Target, a RelE/ParE family toxin of a type II toxin-antitoxin system from Sphingomonadaceae (possibly a single domain of the protein): MKLEFAAEAEADLEAIAAFIARDSLQQALRFIAELREACESLTTFPRRFPVAHQDKRGEVRKALYGNYLIFFKIEEETIYVIHILHGATDYEVRFPAP

Starting binder, an 84-residue minibinder: MEAKLRKEVEEAVEYVFDVMENRGYSPETAATLELLAAKLLARRLKNDNPDLLRKVARFFKRIYDRTGDEVFYKVYKILESALA

The site is a helical surface of the target. Its nonpolar portion includes Ala17, Leu25, Leu29, Ile32 and Ala33, accompanied by the polar or charged Glu14, Gln26, Arg30, Arg36, Glu37 and Glu40. The starting binder meets it with its first two helices and the loop between them. All structures and outcomes described here reflect how a structure prediction model sees the interface, and none is a laboratory measurement. Each variant carries one mutation in the template, meaning the best design so far, and is compared with that template. Residues belong to the binder unless assigned to the target.

The first variant changes Leu33 to Trp in helix 2, where the leucine rests against target Leu29, Ile32 and Ala33. With this mutation, predicted binding suffers. The tryptophan reaches target Phe5, Leu13, Ile32, Leu35, Arg36 and Cys39, and the binder shifts, pulling Tyr25 off target Ala33 and Glu37. The indole is probably too large to fit without displacing its neighbors, and the template keeps leucine.

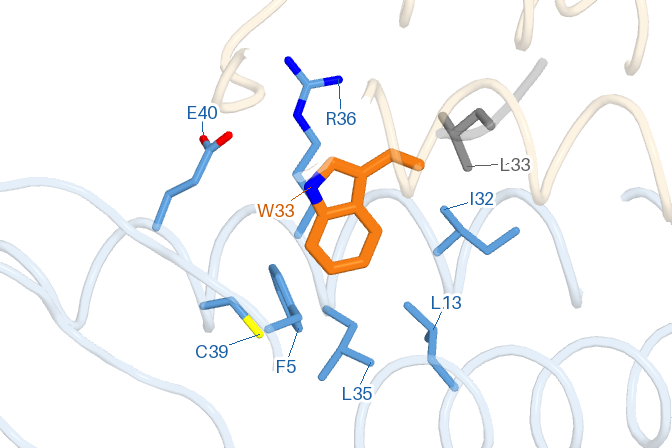
Leu33 to Trp, with the old side chain in gray, the new one in orange and target residues, including Phe5, Leu13, Ile32 and Arg36, in blue. In every panel, a dashed line is a polar contact in that particular model; the text counts only contacts that most of the models share.

Glu8 to Leu alters a helix 1 residue that touches target Leu25 and hydrogen-bonds to its backbone. The modelled effect on target binding is unfavorable. Leucine still contacts target Leu25 but cannot form the hydrogen bond. Further along the helix, Ala12 loses target Leu25 and Tyr15 loses target Gln26 and Arg30, suggesting that the glutamate helps to seat helix 1.

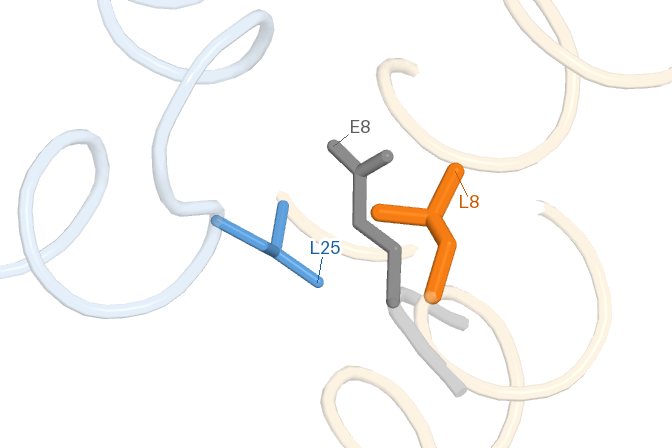
Glu8 to Leu beside target Leu25, with the old binder superposed on the new pose.

Glu8 to Arg reverses the charge of the same side chain, which in the template still engages target Leu25. One would expect this variant to bind more weakly than the template. No reliable pose emerges, so its contacts cannot be interpreted. The result is consistent with a preference for an acidic group here, and Glu8 stays.

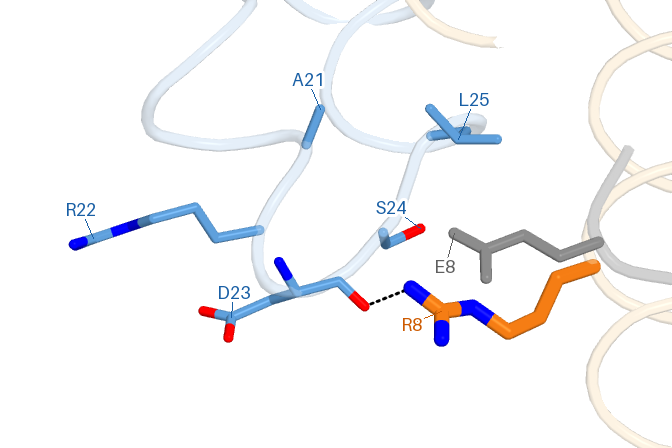
Glu8 to Arg near the target segment from Ala21 to Leu25.

Tyr15 to Asn replaces a helix 1 ring that lies against target Gln26, Leu29 and Arg30. The resulting interface is predicted to be worse than that of the template. Again the binder cannot be placed with confidence. A short polar amide is plausibly a poor cover for target Leu29 and the aliphatic parts of the side chains beside it.

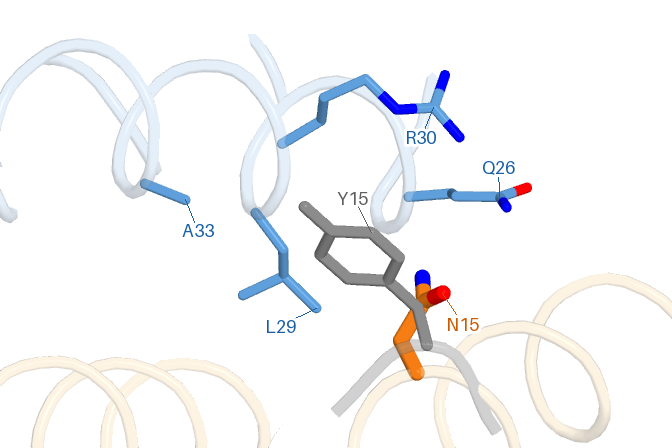
Tyr15 to Asn with target Gln26, Leu29, Arg30 and Ala33.

In helix 2, Leu36 to Tyr changes a residue in contact with target Glu14, Ala17, Leu29 and Ile32. The computed verdict is reduced binding. Tyrosine retains target Glu14 and Ile32 and adds target Leu13, but gives up target Ala17 and Leu29. A rigid, flat ring may follow this surface less well than a branched aliphatic chain, and the starting sequence remains the template.

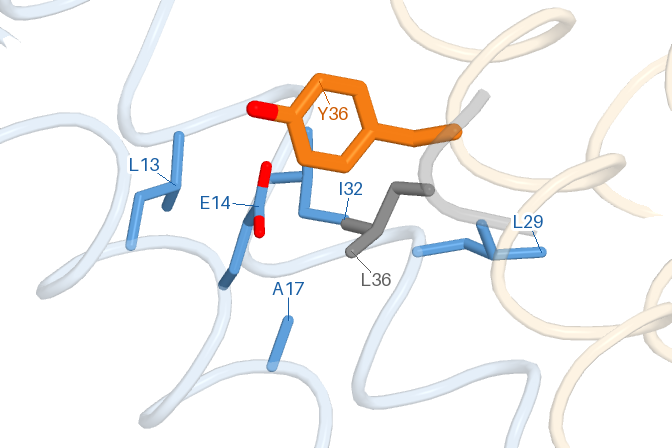
Leu36 to Tyr among target Leu13, Glu14, Ala17, Leu29 and Ile32.

Glu28 to Gly removes a side chain near the beginning of helix 2 that only grazes target Arg36. Introduced into the template, it produces a predicted gain in binding. Glycine is just as marginal a contact. Nearby, Ser26 comes to rest against target Glu40, while Thr29 loses its hydrogen bond to that residue and Thr32 its packing against target Arg36. The benefit may come from removing a negative charge near the acidic end of the site. This variant becomes the template.

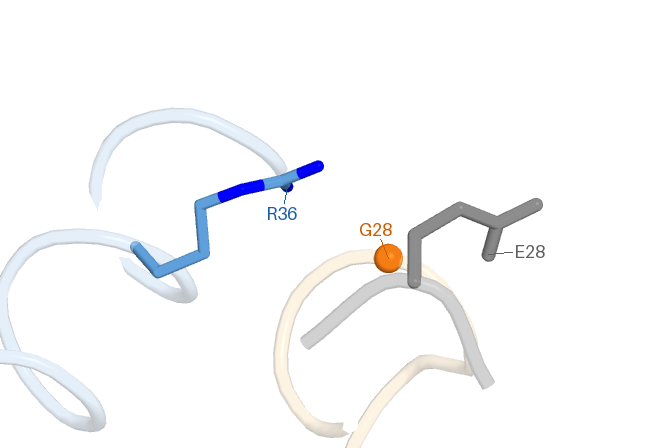
Glu28 to Gly next to target Arg36.

Tyr15 to Val puts a small, branched side chain in place of the ring covering target Gln26, Leu29 and Arg30. In the model, binding improves. Valine keeps all three contacts, Glu11 now meets target Gln26, and Arg44 leans on target Leu25. These changes outweigh the loss of two hydrogen bonds to the target backbone, from Glu8 to target Leu25 and from Arg44 to target Ala21. Set beside the asparagine result, this suggests that the position needs nonpolar surface more than bulk. Val15 is carried forward along with Gly28.

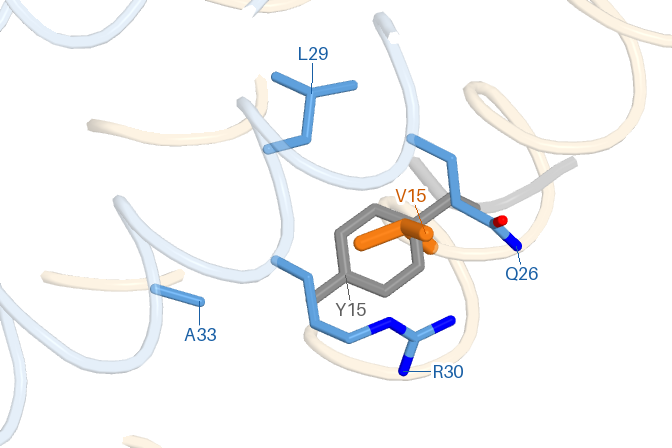
Tyr15 to Val with target Gln26, Leu29, Arg30 and Ala33.

Glu8 to Ala shortens a side chain that now touches target Leu25 without the hydrogen bond. The predicted effect is unfavorable. Alanine scarcely reaches target Leu25, and although Leu40 picks up that contact and Thr29 and Arg44 recover their hydrogen bonds, Glu11 loses target Gln26, Val15 loses target Arg30 and Tyr25 loses target Glu37. The glutamate, which is retained, seems to contribute something beyond its original hydrogen bond.

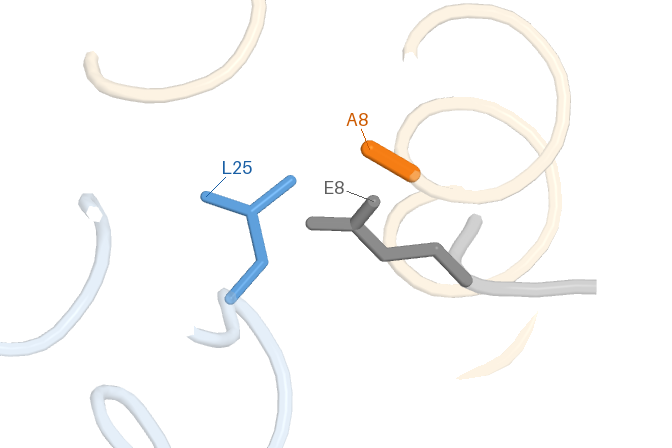
Glu8 to Ala beside target Leu25.

Ala30 to Lys changes a helix 2 residue that has no consistent contact with the target. This variant would be expected to bind more tightly than the template. The lysine makes no lasting contact either. Thr32 regains its packing against target Arg36, while Leu33 loses target Ile32 and Ala33. These contacts do not explain the gain, which may be an indirect effect of charge or helix position. Lys30 joins Val15 and Gly28 in the template.

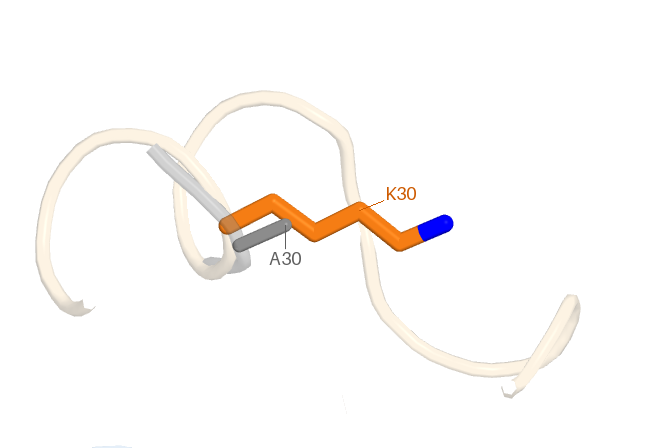
Ala30 to Lys, with no target residue near enough to be drawn.

Ala12 to Pro falls within helix 1, where the alanine methyl group sits against target Leu25. The modelled interface is likely worse than that of the template. Proline makes no regular contact with the target, Glu11 and Val15 both lose target Gln26, and Val15 also loses target Arg30, despite some recovered contacts at Thr29 and Leu33. Lacking an amide hydrogen, proline probably distorts the helix that presents these residues.

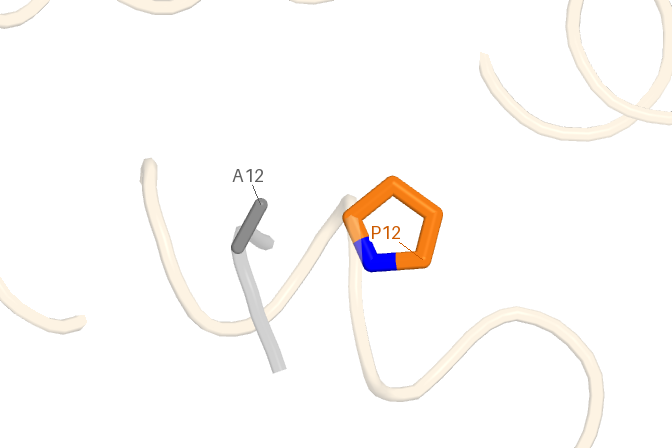
Ala12 to Pro, with the old binder superposed on the new pose and no target residue within drawing range.

Glu8 to Met exchanges the acidic side chain against target Leu25 for a flexible, nonpolar one of similar length. The verdict is a large reduction in predicted binding. Methionine only brushes target Leu25. Leu33 and Leu40 gain contacts, but Ala12, Val15 and Tyr25 lose target Leu25, Arg30 and Glu37, respectively. Since leucine, arginine, alanine and methionine all fall short, the carboxylate is the likely common factor, though the contacts do not show why it still matters.

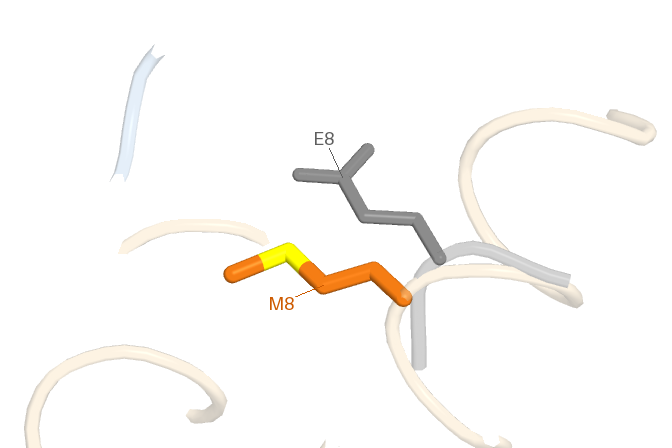
Glu8 to Met, with the old binder superposed on the new pose and no target residue close enough to appear.

In the loop, Tyr25 to His replaces a ring that lies on target Ala33 and Glu37. Placed in the template, it produces a large predicted loss in binding. Histidine touches and hydrogen-bonds to target Glu37 but no longer covers target Ala33. Thr29 gains a hydrogen bond to target Glu40, while Ser26 loses both its hydrogen bond to target Glu37 and its packing on target Glu40. The larger, less polar tyrosine ring appears to hold the loop in a way that the new hydrogen bonds cannot replace.

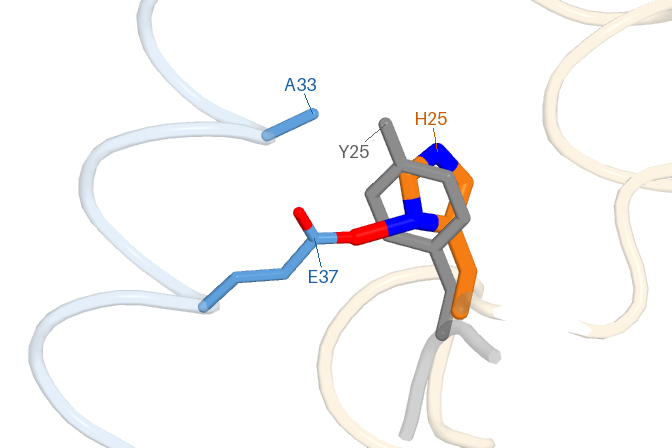
Tyr25 to His with target Ala33 and Glu37.

Ala37 to Pro alters a small residue in the middle of helix 2 that faces target Leu29. Here, computed binding suffers greatly. The model finds no dependable arrangement for the complex. Proline probably bends or weakens the helix that carries Leu33, Leu36 and Leu40, so alanine is kept.

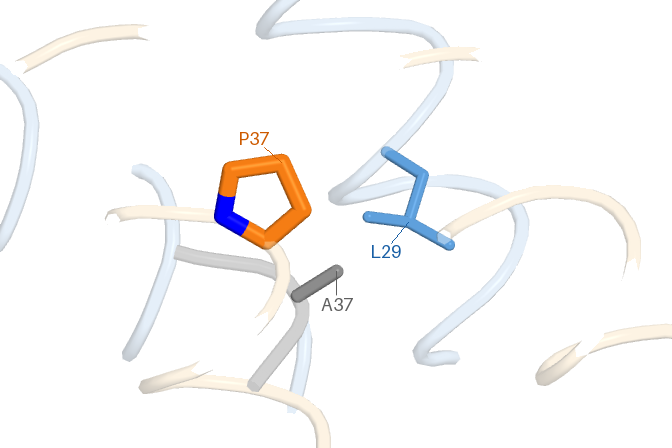
Ala37 to Pro opposite target Leu29.

Val15 to Arg introduces a long, cationic side chain where valine contacts target Gln26, Leu29 and Arg30. The predicted effect on binding is strongly unfavorable. The arginine gives up that packing and lies close to the like charge of target Arg30. Farther away, Ser26 loses its hydrogen bond to target Glu37 and its packing on target Glu40, and Arg43 loses its salt bridge with target Glu14. Repulsion probably compounds the loss of nonpolar cover inferred for asparagine.

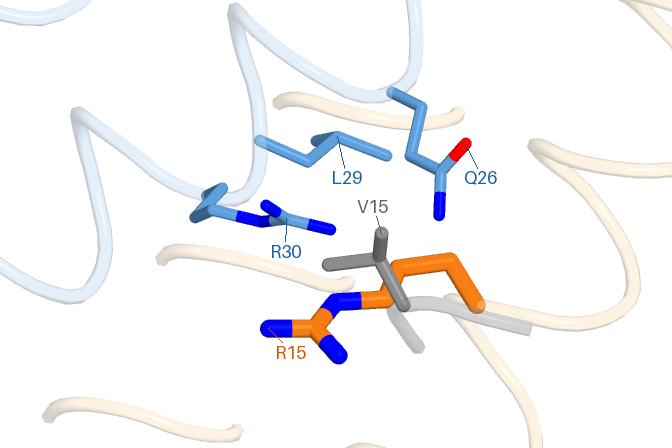
Val15 to Arg with target Gln26, Leu29 and Arg30.

Glu11 to Ala truncates a helix 1 side chain that rests on target Gln26. One would expect the variant to bind about as tightly as the template. Alanine preserves the contact, which suggests that the part of the residue nearest the backbone is sufficient. The template retains Glu11.

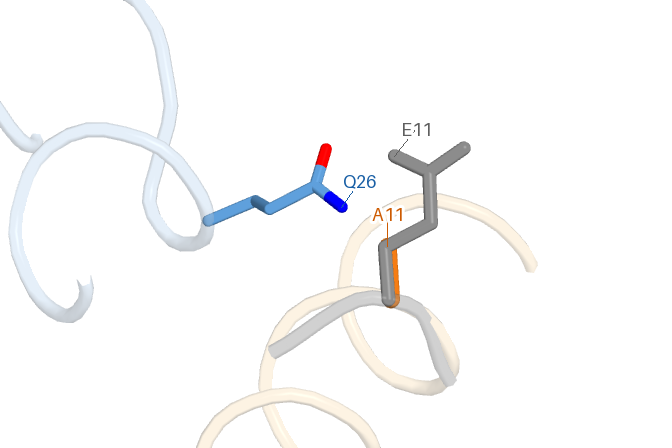
Glu11 to Ala beside target Gln26.

Glu11 to Gln neutralizes the same neighbor of target Gln26 while preserving its shape. The predicted interface is about equal to that of the template. Glutamine also lies against target Gln26, so neither charge nor length seems important at this position. The template is unchanged.

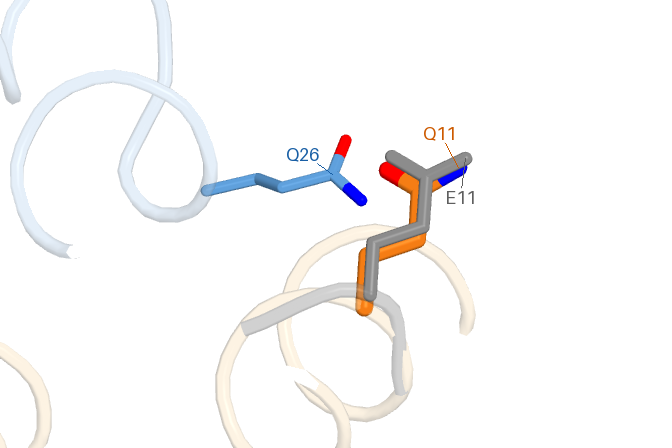
Glu11 to Gln beside target Gln26.

Gly28 to Glu restores the original residue where glycine makes only glancing contact with target Arg36 and Glu40. The modelled verdict is reduced binding. The carboxylate sits near that of target Glu40, and Thr32 loses both its hydrogen bond and its packing with target Arg36. This supports the inference that glycine helps by relieving repulsion, and Gly28 stays.

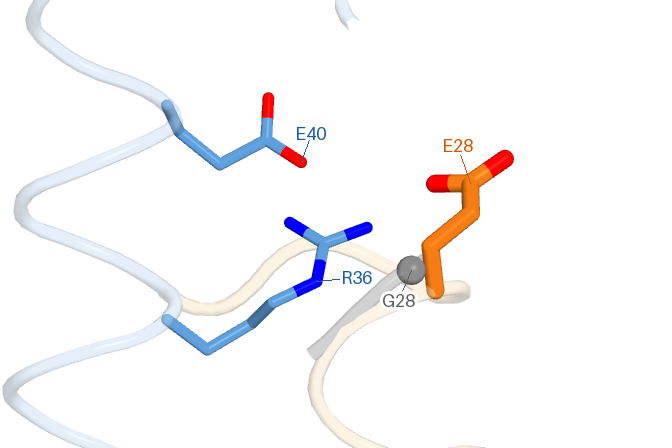
Gly28 to Glu with target Arg36 and Glu40.

The best design combines Tyr15 to Val, Glu28 to Gly and Ala30 to Lys. It is predicted to bind far better than the starting design, and its interface is modelled with confidence.

Final binder: MEAKLRKEVEEAVEVVFDVMENRGYSPGTKATLELLAAKLLARRLKNDNPDLLRKVARFFKRIYDRTGDEVFYKVYKILESALA

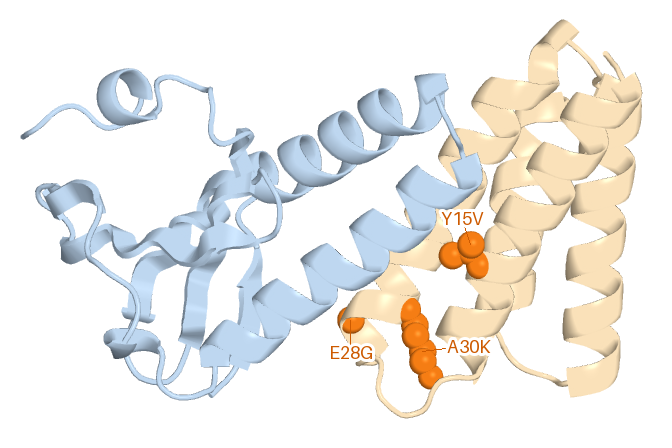
The whole final complex, with the target in pale blue, the binder in pale orange and the side chains that differ from the start as orange spheres.

For this target, the predictions favor a binder that covers the nonpolar part of the site with compact side chains on intact helices. Val15, Leu33 and Ala37 converge on target Leu29, and Ala12 and Arg44 meet target Leu25. Leu36 lies on target Leu13, Glu14 and Ile32, and Leu40 on target Ala17, Ala18 and Ala21. Leucine is preferred to the larger aromatics tried at positions 33 and 36, whereas the loop favors tyrosine over histidine at position 25, across target Ala33 and Glu37.

Polar residues complete the modelled interface. Lys39 and Arg43 pair with target Glu14, Ser26 hydrogen-bonds to target Glu37 and Glu40, Thr29 to target Glu37, and Thr32 to target Arg36, although none of these was mutated. Position 8 favors glutamate over every alternative tried, position 11 is tolerant, and position 30 favors lysine over alanine without a direct contact. The predictions argue against proline at positions 12 and 37, a small polar residue at position 15, and like charges across the interface, particularly a basic residue at position 15 facing target Arg30 or an acidic one at position 28 near target Glu40.